# Antibody Fv variants against a DUF6884 domain-containing protein

Target, a DUF6884 domain-containing protein: MKIVLISCVSKKAPQPMQAEELYQSPLFVKSLAYAKKLKPDAIYILSALHHLLPLDKVTAPYNLTLNTMSKKERTEWGKKVVEQLKQVTNLEKDTFVILAGENYLTPIQSHLKHLELPLKGMKIGERLQFLTNKTA

Starting Fv, numbered sequentially along each chain: VH: EVQLVQSGAEVKKPGSSVKVSCKASGGTFNRYAYSWVRQAPGQGLEWMGVIRPRWGIVNYAQKFQGRVTITADESTSTAYMELSSLRSEDTAVYYCARKGDDYGGLAYWGQGTLVTVSS VL: NFMLTQPHSVSESPGKTVTISCTRSSGSFEYDEVQWYQQRPGSAPTTVIYENNKRPSGVPDRFSGSIDSSSNSASLTISGLKTEDEADYYCQSDAILGRIKVFGGGTKLTVL

Backbone model:
């Protein structure tokens, strides 16, 4: 299967709603649009609070990000994400397309056999431009 | 106001198929997941499966895998459940249900469709 | 997959408190939220508890939900029982990140 993982770090709507509508940053919105064009078998959000989050899960706004966590905290977060991924994917056979920041990727990367990193080496502005070009 | 209106009662012979419709109004149809739940006479609720129309994603309960097909038509705001190879134990009221706006539980239910399987 | 087991029936007098259990056969409720539904004869179910312990608007605060991790069970508690509470009650758990739903067998509440 092809699985897309998207991180979310900022700017949320002020009330509970389905997760794909909760995160409103330009980077998330463009990442989700690009992910949809890949026609994957599933798309998940990497959430600092909720770990592996389906797009239609009703989720309240929160103010937690991996960017402010210690390395130990990110490692424990990653273990929980991997536990959830084992329920819904095959870590050995499935292909994982990562649209996530380094702090979200690093704790889970070694557990995923087949990775695609289309944003690797890009800064935020380059990522936005790439995603805009791919969704035009 | 959200409403789910189901098709009318049906009488079917063993071995045939039934297709129940569920027309949704009062919201954006493809935004929400729709579940199908059945209840045999005097029995409990049994989840059959779910469709997420925006994604075309369908998940089935293991018991019904291979016999149930759940679809949606966005142009008519209608979800469908088709059950094949009917048996007498498939006699039940079939409900469609939509998840809530601000919580994941099944907040809105159709009126139910009685399907009777008899020879 | 797992099963949710409820008592077939419970009864209690008006004004008293009843607790309906819902025991999970395998795994835990850690990632899988519990809902409770009330169903009166001839009617579709209605939600009385969602997300383990939350009430939808319009549900009286005498309805409460809880999780007991040590017994791997969920509970619906109804205090100040009224005759209108007489109904069937179903627990339901989401599983596999919300891909599937599992219902308990249901509990008939009689208010004597």
């Amino acid at each position: 299967m092809k699985i897309v993982l998207i991180s979310c770090v900022s700017k949320k709507a002020p009330q509970p709603m389905q997760a794909e509508e909760l995160y409103q940053s330009p980077l998330f919105v463009k990442s989700l649009a690009y992910a949809k064009k890949l026609k994957p078998d599933a798309i998940y959000i990497l959430s600092a609070l909720h770990h592996l989050l389906p797009l239609d899960k009703v989720t309240a706004p929160y103010n937690l990000t991996l960017n402010t966590m210690s390395k130990k905290e990110r490692t424990e977060w990653g273990k929980k994400v991997v536990e959830q991924l084992k329920q819904v994917t095959n870590l050995e056979k499935d292909t994982f397309v990562i649209l996530a920041g380094e702090n979200y990727l690093t704790p889970i990367q070694s557990h995923l056999k087949h990775l695609e990193l289309p944003l690797k080496g890009m800064k935020i502005g380059e990522r936005l431009q790439f995603l805009t070009n791919k969704t035009a | 106001e959200v409403q789910l209106v189901q098709s009318g009662a049906e009488v079917k012979k063993p071995g045939s198929s039934v297709k129940v419709s569920c027309k949704a109004s009062g919201g954006t149809f493809n935004r929400y997941a729709y579940s199908w739940v059945r209840q045999a006479p005097g029995q409990g609720l049994e989840w059959m499966g779910v469709i997420r129309p925006r994604w075309g994603i369908v998940n089935y309960a293991q018991k019904f895998q291979g016999r149930v097909t759940i679809t949606a038509d966005e142009s008519t705001s209608t979800a469908y459940m088709e059950l094949s190879s009917l048996r007498s134990e498939d006699t039940a009221v079939y409900y469609c249900a939509r998840k809530g706006d601000d919580y994941g539980g099944l907040a809105y239910w159709g009126q139910g469709t009685l399907v009777t399987v008899s020879s | 997959n797992f099963m949710l087991t409820q008592p077939h029936s419970v009864s209690e007098s008006p004004g008293k408190t009843v607790t309906i259990s819902c025991t999970r056969s395998s795994g835990s409720f850690e990632y899988d939220e519990v809902q409770w539904y009330q169903q009166r004869p001839g009617s579709a179910p209605t939600t009385v508890i969602y997300e383990n312990n939350k009430r939808p608007s319009g549900v009286p605060d005498r309805f409460s939900g809880s999780i007991d991790s040590s017994s791997n069970s969920a509970s619906l508690t109804i205090s100040g029982l009224k005759t209108e509470d007489e109904a069937d009650y179903y627990c339901q758990s989401d599983a596999i990140l919300g891909r599937i739903k599992v219902f308990g067998g249901g509990t008939k509440l009689t208010v004597l």

Every structure and outcome described here came from computational prediction, and no affinity was measured.

(1) The heavy-chain change H:Y103L greatly reduced predicted binding. In the starting design, this CDR-H3 tyrosine only grazed V58 (target residues carry no prefix), yet the leucine variant could not be placed reliably on the target. So light a contact did not explain the loss. The starting Fv remained the working design.

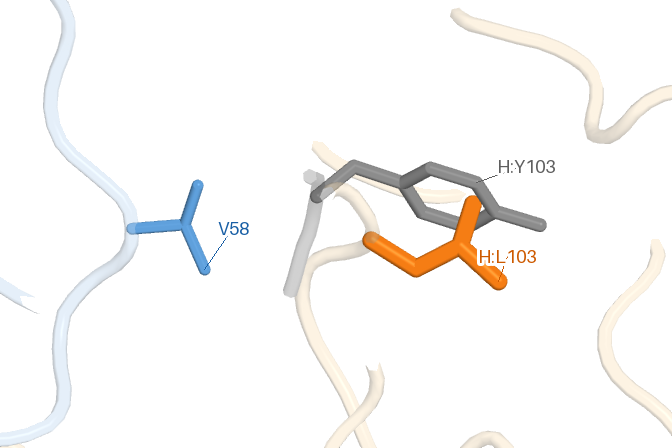
H:Y103L beside V58, with the old side chain gray, the new one orange and target residues blue. Each close-up shows one of several predicted models, with close polar atoms joined by dashes; the text follows the consensus of the predictions, so the two can differ.

(2) H:W55L ranked far lower and was dropped. The CDR-H2 tryptophan had rested against K36, I43 and L55, and with leucine no dependable complex emerged. Leucine is also hydrophobic, but was probably too small to cover this patch as an aromatic ring did.

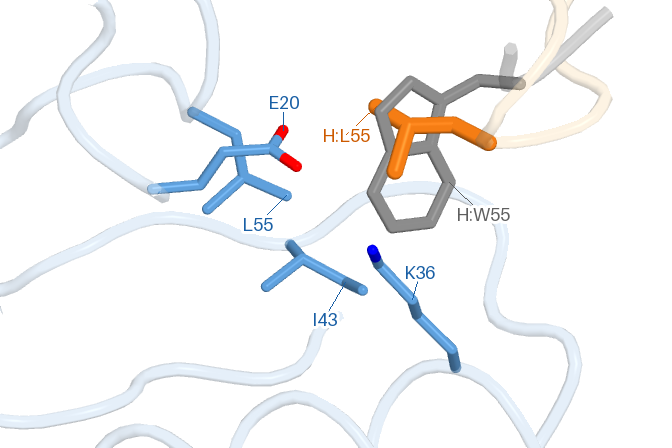
H:W55L with E20, K36, I43 and L55.

(3) The light-chain change L:L97A was predicted to be severely damaging, so leucine stayed. This CDR-L3 residue had nestled among L52, Q84 and V88, whereas the alanine variant's placement was uncertain. Trimming the side chain to a methyl group likely removed a hydrophobic anchor.

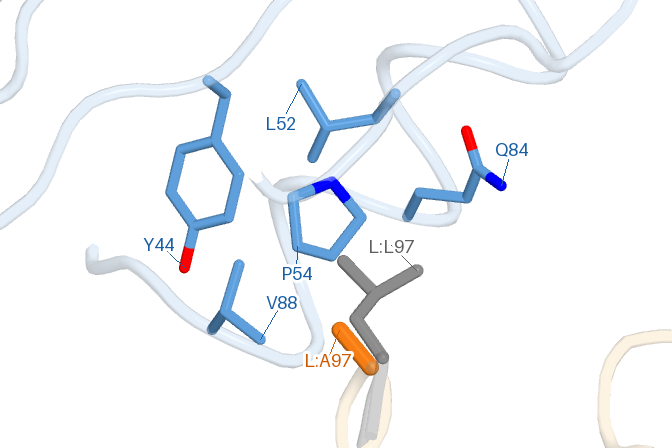
L:L97A laid onto the working design's pose, with L52, Q84 and V88.

(4) Together, H:Y103I and L:E33Y underperformed badly in silico, and neither was kept. L:E33 in CDR-L1 had formed a salt bridge with K57, while H:Y103 had brushed V58. The variant gave no trustworthy pose. Tyrosine cannot replace glutamate's charge, but either change could have caused the loss.

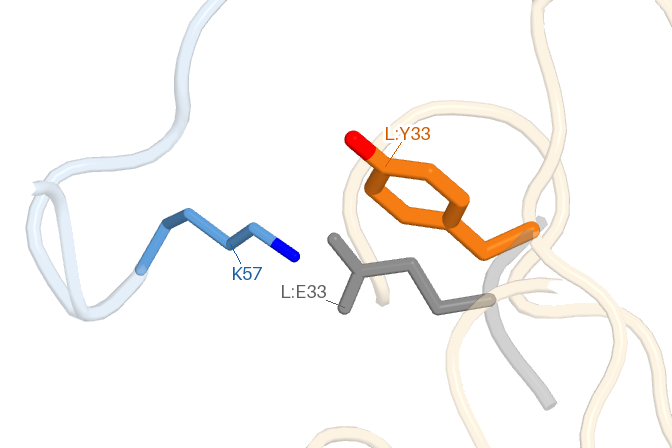
L:E33Y beside K57.

(5) H:W55Y improved predicted binding and entered the working design. Tyrosine gave up tryptophan's contacts with K36 and I43, stayed against L55, and reached D56 and E20, hydrogen-bonding to the latter. Set beside the leucine variant, this suggested that the site suited an aromatic ring, especially one with a hydroxyl to offer the nearby carboxylate.

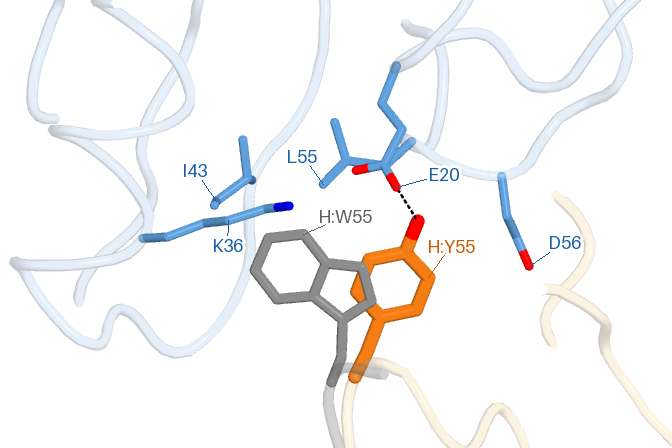
H:W55Y with E20, K36, I43, L55 and D56.

(6) The variant carrying H:A107G and L:Y31H ranked far higher and became the working design. Heavy-chain position 107 had no lasting target contact before or after, and the histidine lost the tyrosine's packing against K80. The pose shifted: H:Y55 left D56 and settled against L32, K36 and I43. Meanwhile, H:R54 lost its salt bridge to E21, and H:K99 its hydrogen bond to the D56 backbone. Better seating of H:Y55 may have outweighed those losses, but neither change could be credited alone.

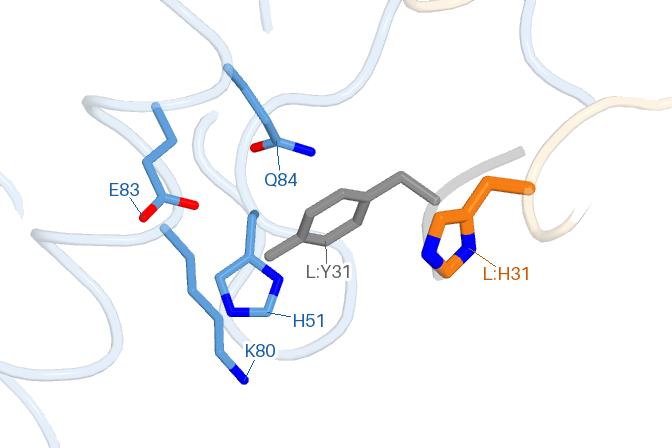
L:Y31H with H51, K80, E83 and Q84.

(7) Combining H:Y32L with H:R52Y was predicted to impair binding sharply, and the pair was discarded. H:L32 made fuller contact with Q18 than the tyrosine had. H:R52 had formed a salt bridge with E20 and leaned on D56; its replacement hydrogen-bonded to Q18 and E20 and lay against E20, L55 and D56. Elsewhere, L:I96 reached V88 and H:R31 lost its packing against Q18. The new contacts may not have compensated for removing a positive charge beside acidic residues, although the changes were not tested separately.

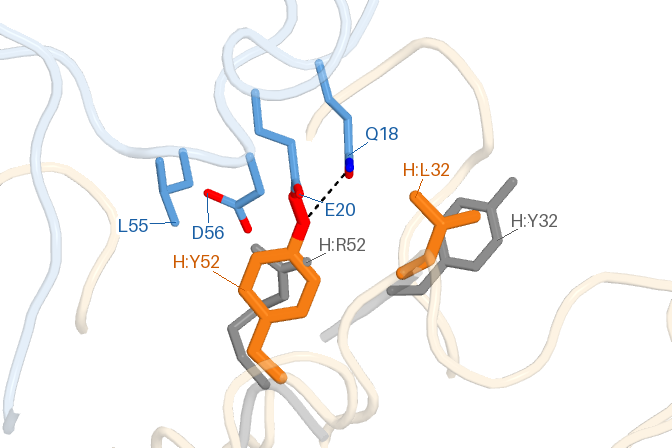
H:R52Y and H:Y32L with Q18, E20, L55 and D56.

(8) L:I96L was predicted to be advantageous and was carried forward. Both isomers rested against Q87 from CDR-L3, so the contacts did not account for the gain. Leucine branches farther from the backbone and may simply have fitted this helical surface more comfortably.

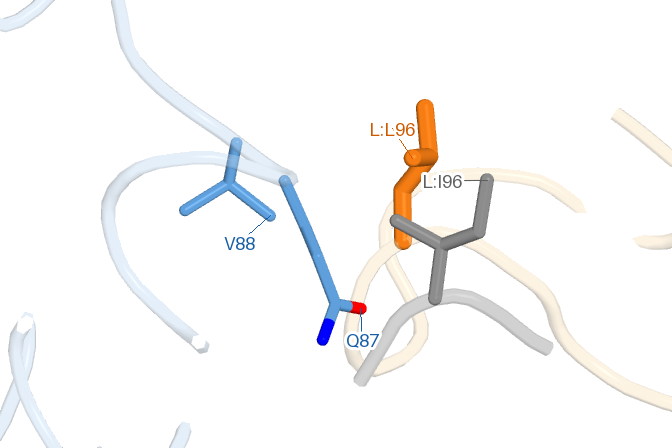
L:I96L with Q87 and V88.

(9) With H:Y55D, predicted binding was greatly reduced, and tyrosine was retained. It had hydrogen-bonded to E20 and packed among E20, L32, K36, I43 and L55, whereas aspartate merely skimmed L55. H:R54 regained its salt bridge to E21 but lost a backbone hydrogen bond with K36, and packing disappeared between H:R31 and Q18 and between H:I57 and D41. The short acid probably left the hydrophobic patch uncovered while bringing a like charge near E20.

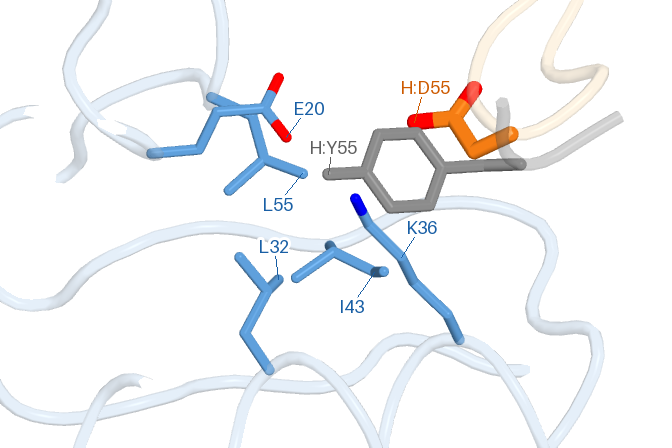
H:Y55D with E20, L32, K36, I43 and L55.

(10) L:L97M ranked lower and was set aside. Methionine met L52, Q84 and V88 just as leucine had, but neighbouring L:L96 came away from Q87. A flexible, unbranched side chain may have held the loop less precisely, suggesting that shape mattered here along with hydrophobicity.

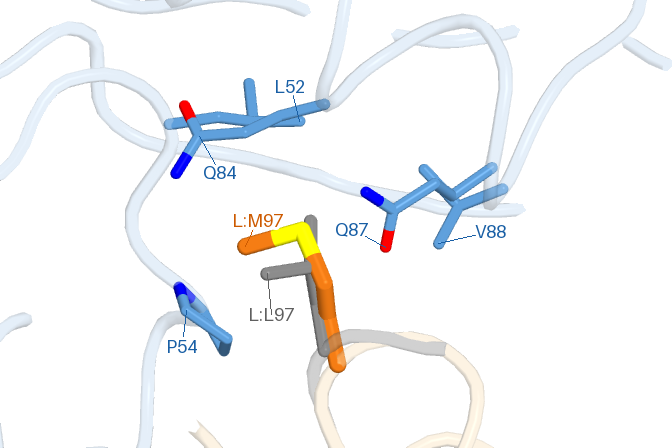
L:L97M with L52, Q84, Q87 and V88.

(11) H:I57H underperformed in silico and was not adopted. The CDR-H2 isoleucine had lain along D41, A42 and I43. Histidine stayed against D41 and A42 and hydrogen-bonded to the P40 backbone, but lost I43. H:R52 also switched its salt bridge from E20 to D56, and the backbone hydrogen bond between H:R54 and K36 disappeared. The new polar contact apparently did not repay the lost packing and the rearrangement nearby.

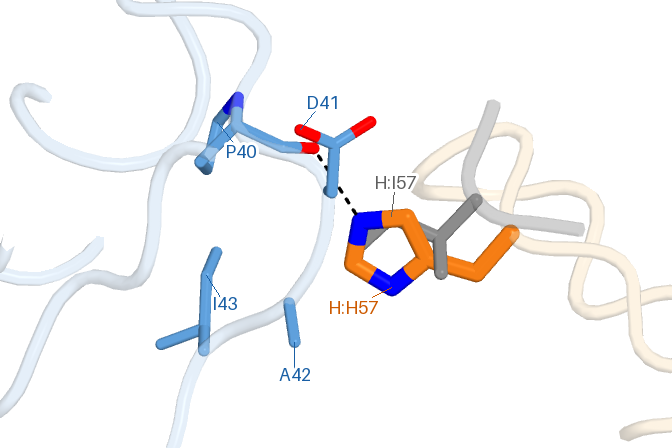
H:I57H with P40, D41, A42 and I43.

(12) The pair L:L96I and L:L97R was predicted to be highly damaging, so both leucines stayed. The restored isoleucine touched V88 as well as Q87. Arginine kept leucine's contacts with L52, Q84 and V88 and added a hydrogen bond to the L52 backbone, so lost contacts were not the explanation. Undoing variant 8 presumably contributed, and placing a charge against a largely nonpolar patch may have added a desolvation cost.

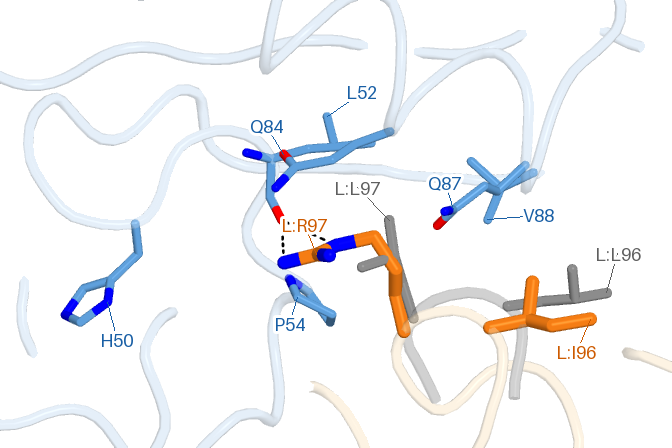
L:L97R and L:L96I with L52, Q84, Q87 and V88.

(13) H:Y55N ranked far below the working design, which stood. Asparagine hydrogen-bonded to both E20 and K36, but of tyrosine's broad packing only the K36 contact survived. H:R52 moved its salt bridge from E20 to D56, H:R54 engaged E21 while losing its bond to K36, and H:R31 no longer packed against Q18. Hydrogen bonding to E20 thus seemed insufficient without the aromatic ring.

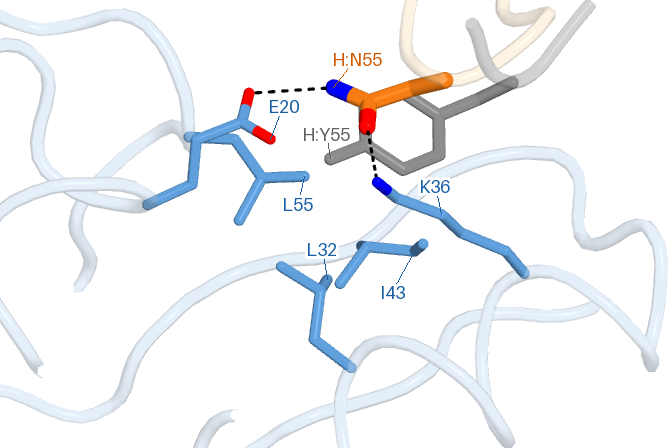
H:Y55N with E20, L32, K36, I43 and L55.

(14) H:R52E together with H:Y103V was predicted to impair binding severely, and neither was carried forward. The arginine had paired with E20 and touched D56, and the tyrosine had grazed V58; the variant had no reliable placement. Glutamate could have been repelled by E20 and D56, but variant 1 had shown that replacing H:Y103 could be costly by itself.

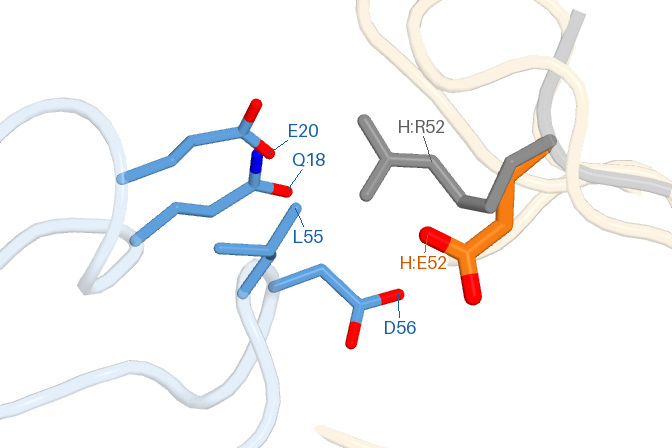
H:R52E laid onto the working design's pose, with Q18, E20, L55 and D56.

(15) H:R54K left predicted binding essentially unchanged, and the working design kept arginine. Lysine preserved the salt bridge with E20 but not the backbone hydrogen bond with K36. Positive charge may therefore have mattered more here than which side chain supplied it.

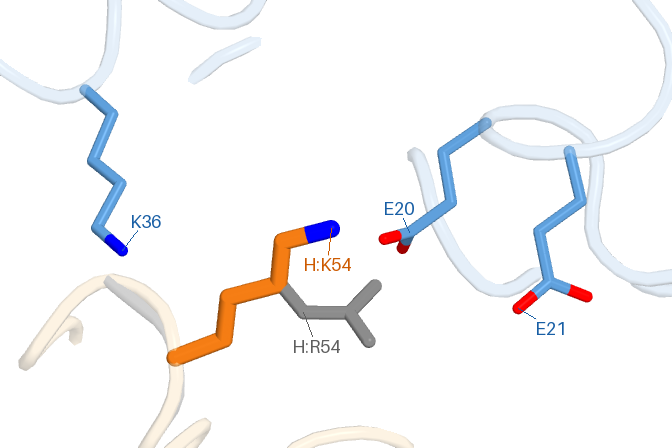
H:R54K with E20, E21 and K36.

The best design overall carried H:W55Y, H:A107G, L:Y31H and L:I96L. It ranked far higher than the start, and its interface was predicted with confidence.

Final Fv: VH: EVQLVQSGAEVKKPGSSVKVSCKASGGTFNRYAYSWVRQAPGQGLEWMGVIRPRYGIVNYAQKFQGRVTITADESTSTAYMELSSLRSEDTAVYYCARKGDDYGGLGYWGQGTLVTVSS VL: NFMLTQPHSVSESPGKTVTISCTRSSGSFEHDEVQWYQQRPGSAPTTVIYENNKRPSGVPDRFSGSIDSSSNSASLTISGLKTEDEADYYCQSDALLGRIKVFGGGTKLTVL

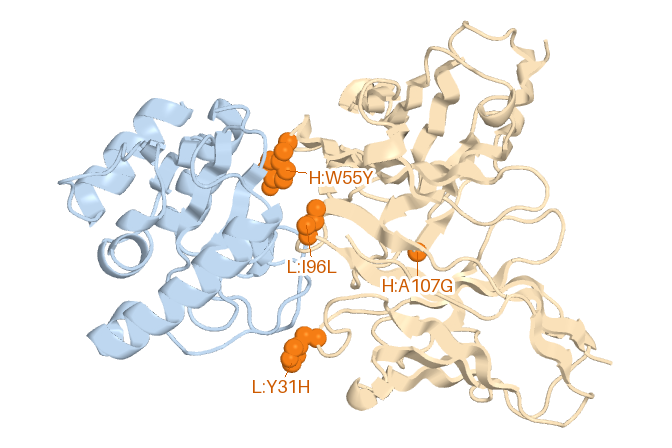
The final complex, with the target pale blue, the binder pale orange and side chains that differ from the start as orange spheres.

On the heavy chain, the predictions favored an aromatic ring with a hydrogen-bonding tip at H:Y55, covering L32, K36, I43 and L55 while reaching E20, and a branched hydrophobic residue at H:I57 against I43. Positive side chains met the target's acids, with H:R31 at E21 and H:R52 and H:R54 at E20; lysine was tolerated in place of H:R54. On the light chain, the predictions favored leucine at both L:L96, against Q87, and L:L97, among L52, Q84 and V88. L:E33 paired with K57, and L:R99 hydrogen-bonded to the V88 backbone.

The predictions also favored keeping H:Y103 and the combination of H:G107 and L:H31, despite their scant direct contact. They argued against smaller, nonaromatic replacements for H:Y55, against shrinking L:L97, and against trading hydrophobic packing for an extra hydrogen bond. Removing the charge of H:R52 or L:E33, or introducing one in place of L:L97, also looked unfavorable, though that evidence came only from paired changes.